Scientist: A tryptophan sits on one of the target's strands, two residues along from a phenylalanine, and our 79-residue minibinder lies across both. The target is a plasmid stabilization protein from Sphingobacteriaceae.

Target sequence: MKLEVRWTPNAEQTFDVIYQFVLEQWGFEIAENLKLKILKTLDQISEQPFLFQESSLKDVRKAVISKYTSLFYEVLENHILLVFFWDNRQQPIF

Starting binder: QRSRELELFLFQRRRGGRTRALPVMVIRDLETGERQFMVQYRSNNGPVRIDAEEVVERMRGMTIEEIERYLQELFDRLQ

Predicted structure:
């Protein structure tokens, strides 16, 4: 069963920050490759919602997209909710 | 449906080929009221220059309005 994927405003904004930094640092081809990898991961999650492990945030799972990028998402009754994207090189959170 | 509230503070500046960003996520558990923080600073023209643990500790006692003001001042200093 394939669940619909829905984006929150926070997911959109945090994706844009990461995408823009990759675009500016390494150019269009590398930024687009990151985007394609994200889309592939979203397809995996839509088909296998529990594929990735839970994070320290209650009911939020963490999908590692690349060495430097992770996606935080929730599995809800009828859809997948993307909560935010985050750079893996960031400082610890509480 | 939701058990938490998220507040994203995003400070960024793009000028003359330089890009800097300070994204901060404040996460509040709506059942307990407890808060968690995620802090990142990025610049395409220099090393990372923040102590995220120190920033988190300062934010713990602040209201959302105080956090926004603190982060704005921090971002301005990180030129």

Colleague: That tryptophan is W86, and the site also takes in a helical face and nearby loops. Every structure and outcome here is computed, with no experimental check. When I say "position" I mean the binder, while names like W86 belong to the target. Each mutant is built on the best design so far, the template.

Scientist: Any binding benefit from R to F at position 42?

Colleague: Yes, a large predicted benefit, and this becomes the template. The arginine, in a binder loop, lies against F21 and forms a salt bridge with D87. Phenylalanine gives up the bridge, still touches both, and adds V17 and I18. Covering that hydrophobic patch is probably worth more than the charge pair.

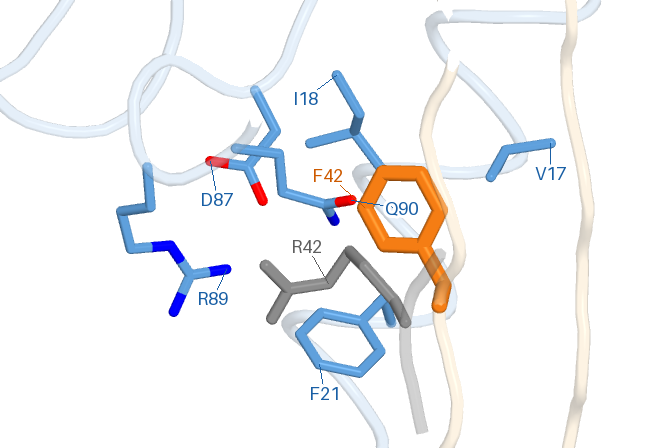
R to F at position 42 beside V17, I18, F21 and D87, with the old side chain gray, the new one orange and the target's residues blue. In every panel, a dashed line is a polar contact in that particular model; some don't hold up in repeat predictions, and the text doesn't count them.

Scientist: Is V to A at position 39 an upgrade over the template?

Colleague: No, it's a predicted downgrade. Valine, on the binder's third strand, only grazes W86. Alanine makes backbone hydrogen bonds with I93 and F94, but position 37 loses its own to F94, and position 38 leaves F72. The target's tail seems to pair differently, though the contacts don't show why that is worse.

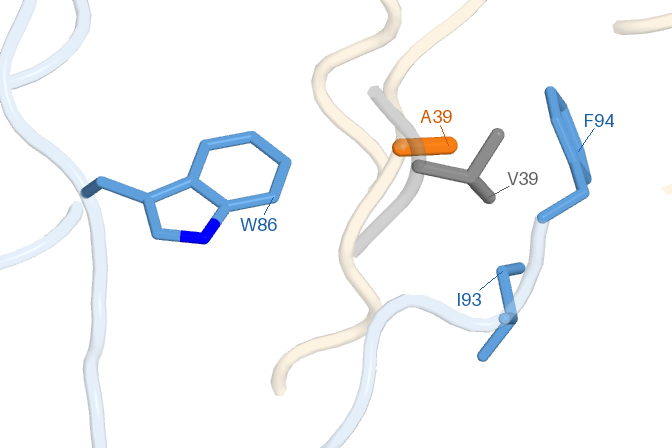
V to A at position 39, with W86, I93 and F94.

Scientist: How does L to Y at position 8 stack up against the template?

Colleague: Behind it, in the prediction. Leucine on the first strand rests against N10, Q13 and T14. Tyrosine finds no lasting contact, and the binder shifts, losing the hydrogen bond from position 4 to K58. The ring may be too bulky for this spot.

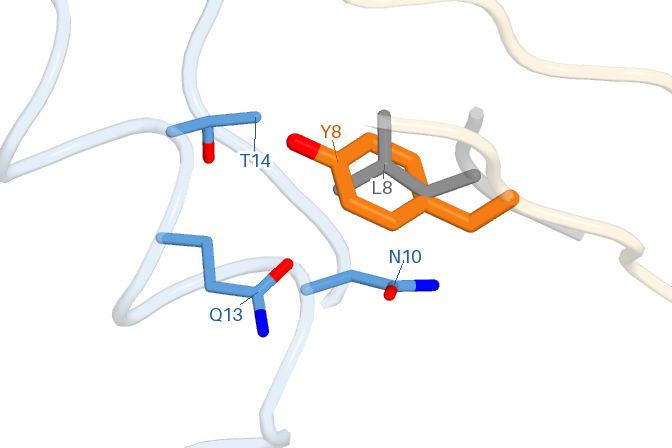
L to Y at position 8, with N10, Q13 and T14.

Scientist: Up, down or flat for L to Y at position 6, R to K at 14 and Q to T at 40?

Colleague: Predicted binding goes up, and all three carry forward. On the first strand, tyrosine keeps leucine's contact with F84, adds V83 and hydrogen bonds to E74. Position 14 goes from brushing Q20 to no consistent contact. In the loop, threonine keeps glutamine's contacts with W86, D87 and Q90. Tyrosine's extra reach is a plausible cause, but none of the three is tested alone.

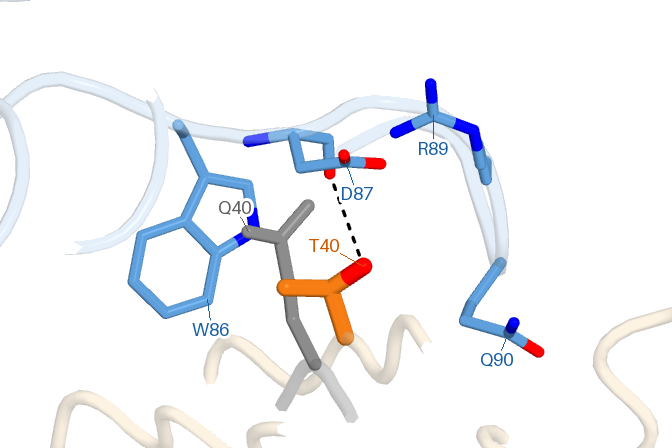
Q to T at position 40, with W86, D87 and Q90.

Scientist: What do L to D at position 8, F to Y at 37 and S to E at 43 do to affinity?

Colleague: They lower the predicted affinity sharply. Aspartate trades Q13 and T14 for P9, and the binder moves, pulling position 6 off F84 and position 10 off V17. Positions 37 and 43 have little target contact before or after. A charge at the leucine's packing site is a likely culprit, though the others may contribute.

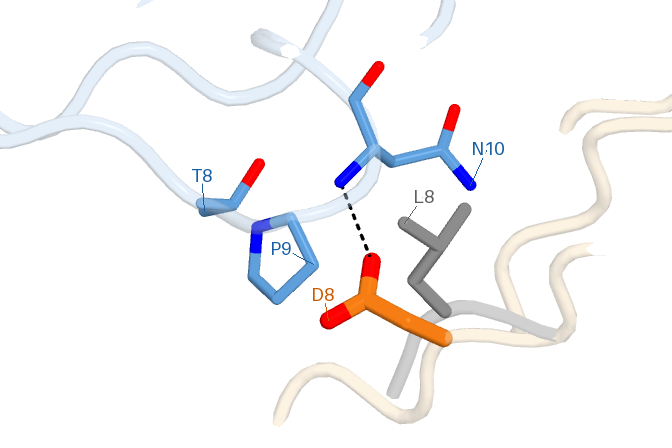
L to D at position 8 near T8, P9 and N10, with the old binder laid onto the new pose.

Scientist: Any benefit from Q to R at position 12 with N to T at 44?

Colleague: Yes, a predicted benefit, and the pair joins the template. Glutamine on the first strand hardly reaches V17, whereas arginine lies against it and forms a salt bridge with D16. In the loop, threonine extends asparagine's F21 contact to E24 and Q25. Both cover more of the target's helix, so either could be responsible.

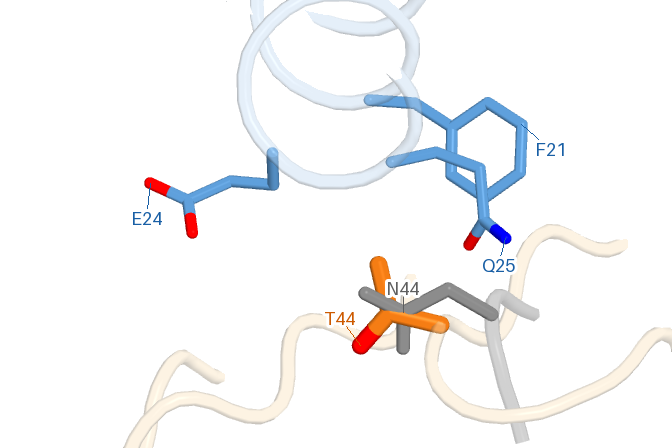
N to T at position 44, with F21, E24 and Q25.

Scientist: Is P to V at position 23 an upgrade?

Colleague: No, the model makes it a sideways move, so proline stays. Both residues sit against W86 from the second strand. Valine adds V17, while position 40 loses a hydrogen bond to D87. Either compact nonpolar side chain appears to serve.

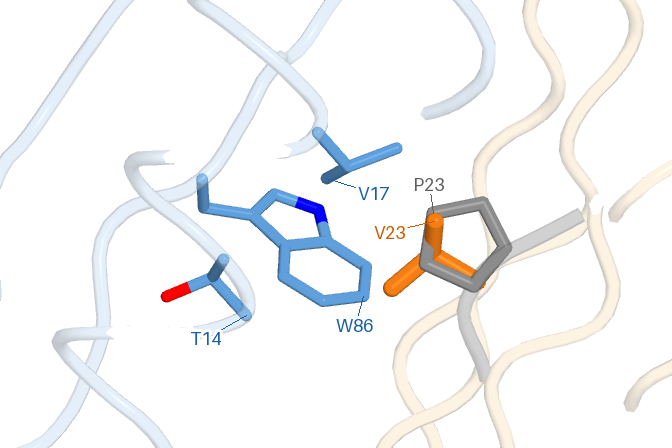
P to V at position 23, with T14, V17 and W86.

Scientist: How does M to V at position 38 compare with the template?

Colleague: Far behind it on predicted binding. Methionine reaches from the third strand to F84, W86, I93 and F94. Valine misses F94, and position 6 comes off F84 as position 25 comes off W86. I infer that a long, flexible side chain fills this hydrophobic cluster in a way a short, branched one cannot.

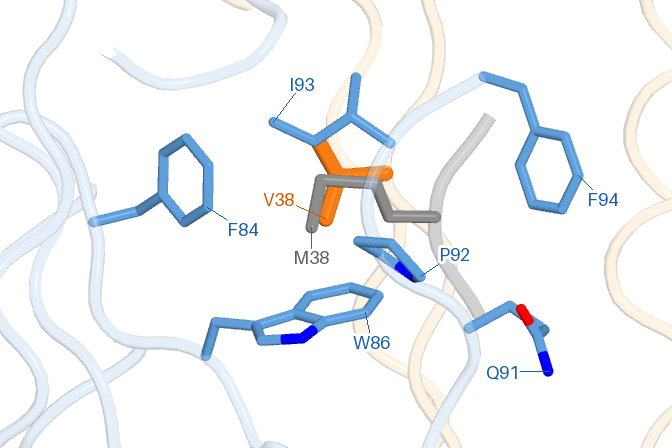
M to V at position 38, with F84, W86, I93 and F94.

Scientist: Up, down or flat for V to T at position 48 with R to H at 49?

Colleague: Flat, as predicted, so neither is kept. Threonine preserves this loop's backbone hydrogen bond to Q90, which needs no particular side chain. Histidine loses arginine's bond to the R89 backbone and only skims Q90, so that bond looks dispensable.

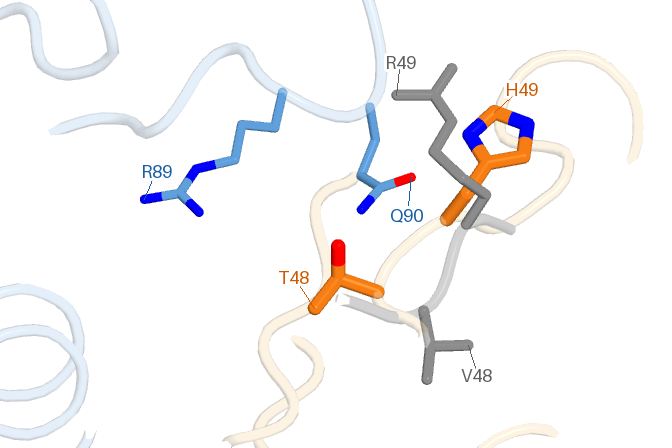
V to T at position 48 and R to H at 49, with R89 and Q90.

Scientist: What does R to Q at position 4 do to affinity?

Colleague: Nothing meaningful: modelled affinity holds steady, and arginine stays. At this end of the first strand, glutamine loses L57 but still touches K58 and hydrogen bonds to its backbone. Positions 3 and 29 also pick up K58. The positive charge seems optional. Position 38 slips off F94 here too, so that contact alone probably doesn't explain the cost of valine at 38.

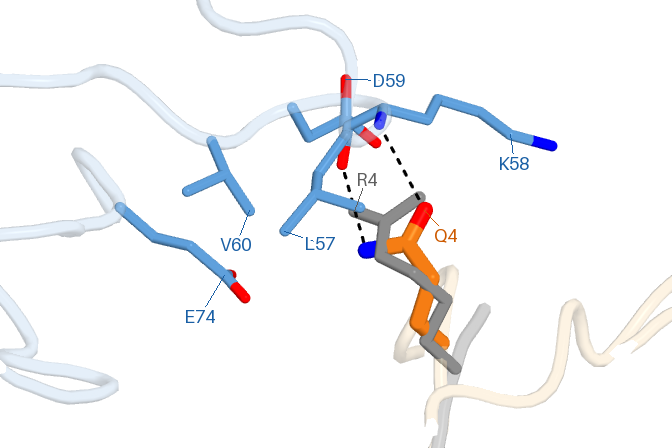
R to Q at position 4, with L57, K58 and D59.

Scientist: Any binding benefit from Y to V at position 6?

Colleague: None. It's a predicted liability. Tyrosine covers V83 and F84, while valine reaches neither and just brushes N10. The original leucine does reach F84, so valine is probably too short.

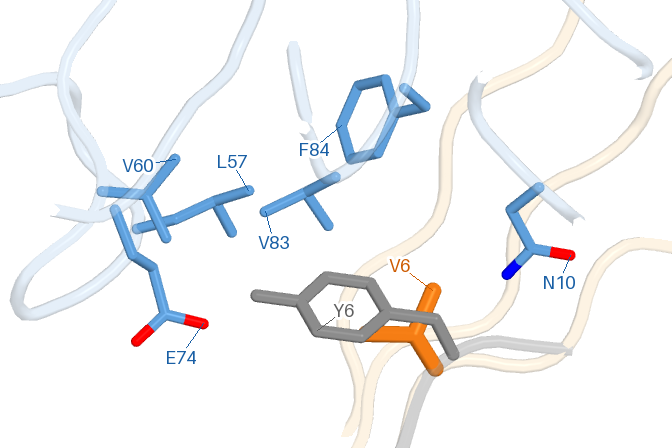
Y to V at position 6, with N10, V83 and F84.

Scientist: Is it an upgrade to combine T to Q at position 40, T to N at 44 and A to P at 52?

Colleague: No, it's a computed downgrade. Glutamine gains Q90 and keeps the bond to D87's backbone, but loses threonine's other hydrogen bond to that residue. Asparagine hydrogen bonds to E24 but leaves F21. Proline, in the binder's first helix, swaps Q90 for F94, and position 39 loses its backbone bond to Q91. With two reversions and a proline together, I can't assign the loss.

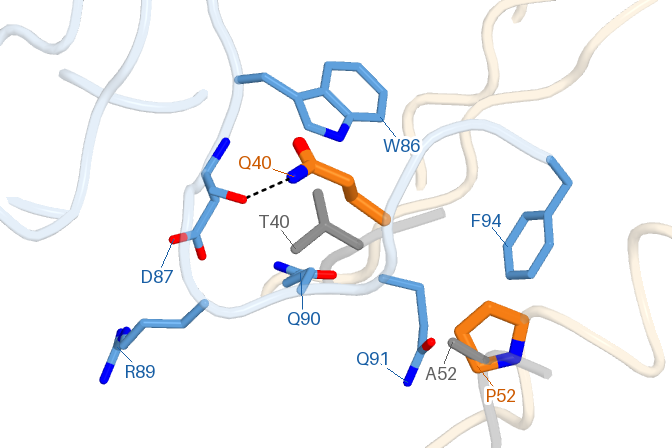
T to Q at position 40 and A to P at 52, with W86, D87, Q90, Q91 and F94.

Scientist: How does L to I at position 8 with T to S at 19 stack up?

Colleague: Far behind the template, by the prediction. Isoleucine meets N10 and F84 in place of Q13 and T14, and serine on the second strand loses threonine's contact with E24. The binder shifts, taking position 4 away from L57 and K58. All three mutants at position 8 move the pose, which suggests leucine's shape matters, although serine may share the blame here.

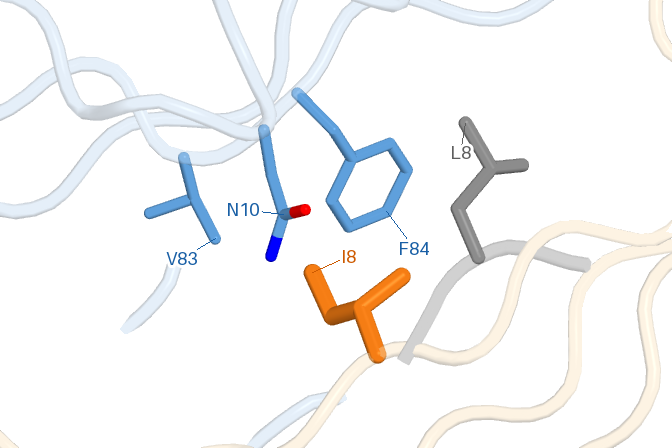
L to I at position 8 near N10, V83 and F84, with the old binder laid onto the new pose.

Scientist: Up, down or flat for R to I at position 4 with A to E at 21?

Colleague: Predicted binding is down, a long way. Isoleucine touches K58 but loses L57, and it cannot donate the hydrogen bond that arginine and glutamine both make. Glutamate on the second strand, like alanine, scarcely touches the target, but it brings a charge near V17 and F21. Position 40 also loses its hydrogen bonds to D87. Either mutation could be costly.

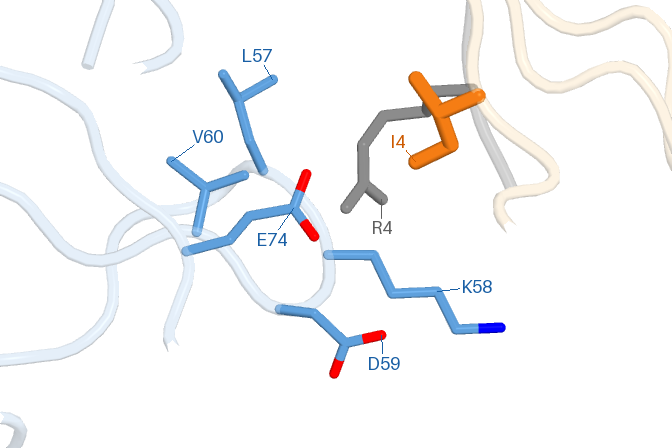
R to I at position 4, with L57, K58 and D59.

Scientist: What do Y to T at position 6, L to A at 10 and A to S at 21 do to affinity?

Colleague: They lower it greatly in the model, which can no longer place the binder reliably. That leaves no new contacts to read. In the template, tyrosine covers V83 and F84, leucine covers V17, and alanine just skirts V17. Shrinking two packing residues on the first strand plausibly removes too much hydrophobic surface.

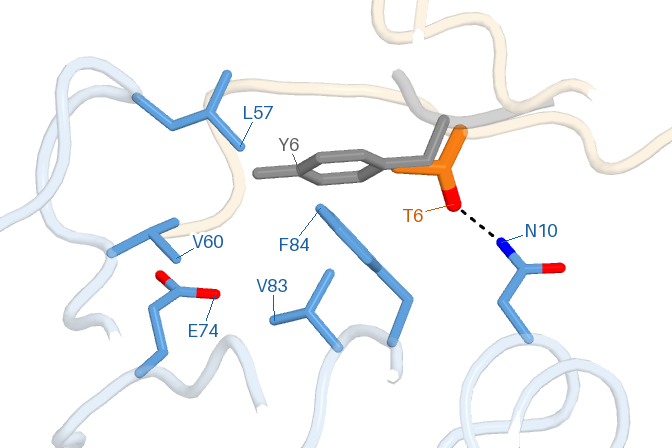
Y to T at position 6, with V83 and F84.

Scientist: Any benefit from F to L at position 37 with M to A at 38?

Colleague: None. The pair is a large predicted liability. Position 37 loses only a marginal touch on Q91. Alanine keeps W86 and I93 but gives up F84 and F94, and positions 39 and 41 lose backbone bonds to Q91 and Q90. That fits the cost of shortening methionine to valine, though leucine's part is unknown.

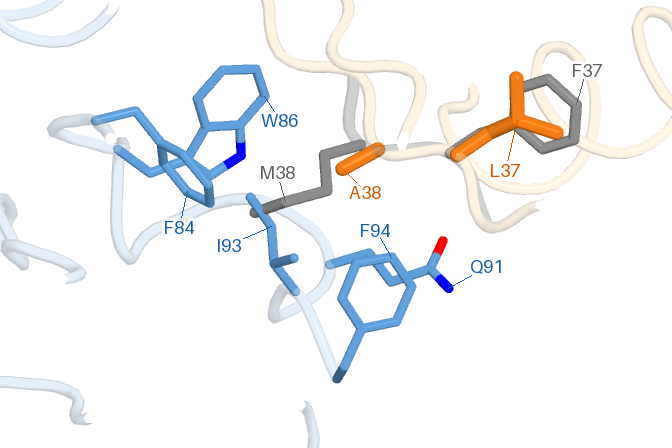
F to L at position 37 and M to A at 38, with F84, W86, Q91, I93 and F94.

Scientist: Is Y to R at position 6, with M to E at 25 and F to I at 37, an upgrade?

Colleague: No, it's a steep predicted downgrade, with no trustworthy placement of the binder. In the template, tyrosine meets V83 and F84, the second strand's methionine meets N10, F84 and W86, and position 37 hardly touches Q91. Two charges aimed at a largely nonpolar surface would be expensive to bury, though I can't separate the three mutations.

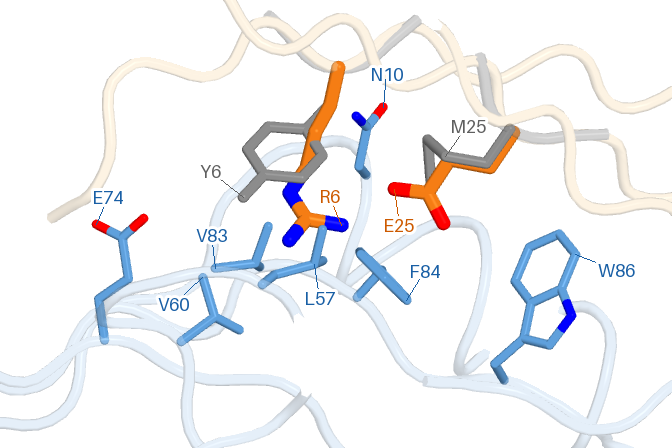
Y to R at position 6 and M to E at 25 near N10, V83, F84 and W86, with the mutant laid onto the template's pose.

Scientist: How does V to L at position 56 stack up?

Colleague: Roughly level in the prediction, so valine stays. Both only graze Q91 from the first helix, and position 52 loses its contact there. This position probably lies too near the edge of the interface for an extra carbon to matter.

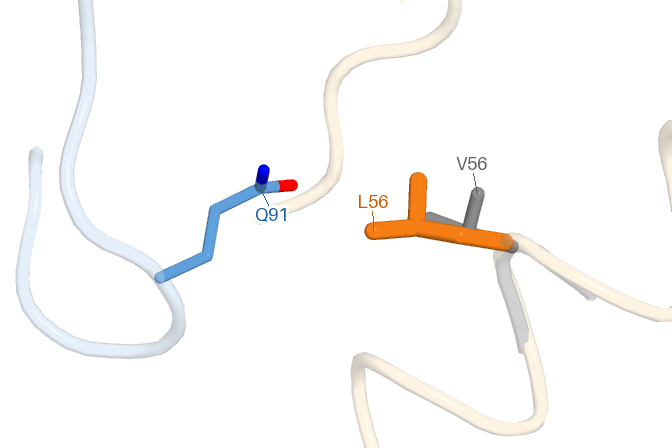
V to L at position 56, with Q91.

Scientist: Up, down or flat for I to F at position 50?

Colleague: The prediction is flat, and the template stands. Isoleucine, in a loop, rests on Q90 and makes a backbone hydrogen bond to it. Phenylalanine holds no stable contact, and positions 39 and 40 lose hydrogen bonds too. Meanwhile, position 36 gains I93, and 37 and 52 gain F94, which may compensate.

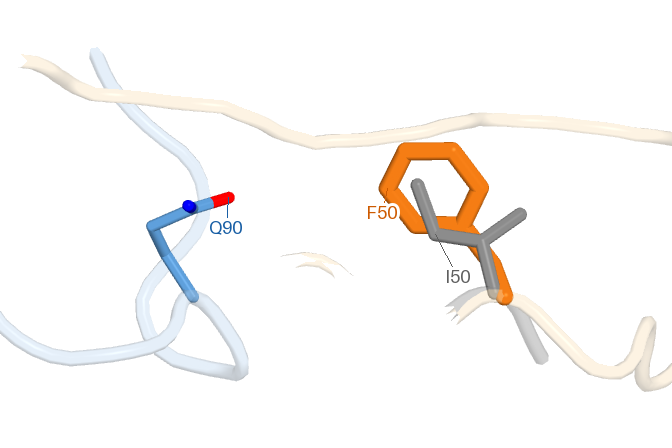
I to F at position 50, with Q90.

Scientist: Which design comes out best overall?

Colleague: The template carrying Y at position 6, R at 12, K at 14, T at 40, F at 42 and T at 44. It is predicted to bind far better than the start, with a confidently modelled interface in which the lysine now forms a salt bridge with E24.

Final binder: QRSREYELFLFRRKRGGRTRALPVMVIRDLETGERQFMVTYFSTNGPVRIDAEEVVERMRGMTIEEIERYLQELFDRLQ

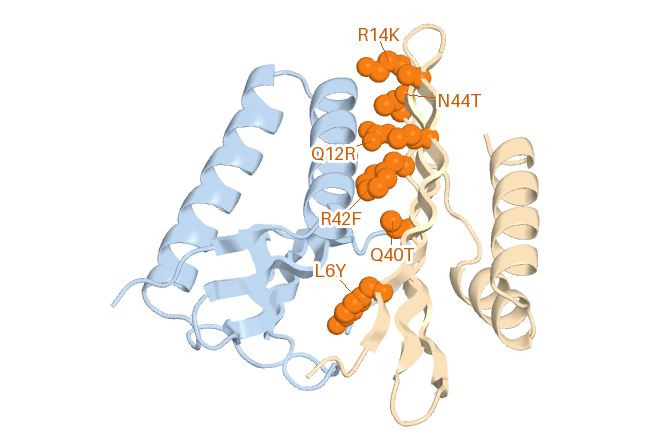
The final complex, with the target pale blue, the binder pale orange and the side chains that differ from the start as orange spheres.

Scientist: So what does this target want from a binder?

Colleague: The predictions favor filling two hydrophobic patches. On the helix, V17, I18 and F21 suit phenylalanine at position 42, the clearest single gain, with leucine at 10 also covering V17. Around V83, F84 and W86, they favor a large side chain such as tyrosine at 6, a long methionine at 38 and a compact nonpolar residue at 23. Methionine at 25 packs there too, though it is never changed alone. Leucine at 8 appears to help set the pose.

Around those patches, they favor a hydrogen bond donor at 4 for the K58 backbone, arginine at 12 beside D16, and threonines at 40 and 44, although that evidence rests largely on combined mutations. Positions 48, 49, 50 and 56 tolerate the substitutions tried. The predictions argue against shortening 6 or 38, replacing leucine at 8 and putting alanine at 39. Less directly, they also argue against placing charges on the hydrophobic patches.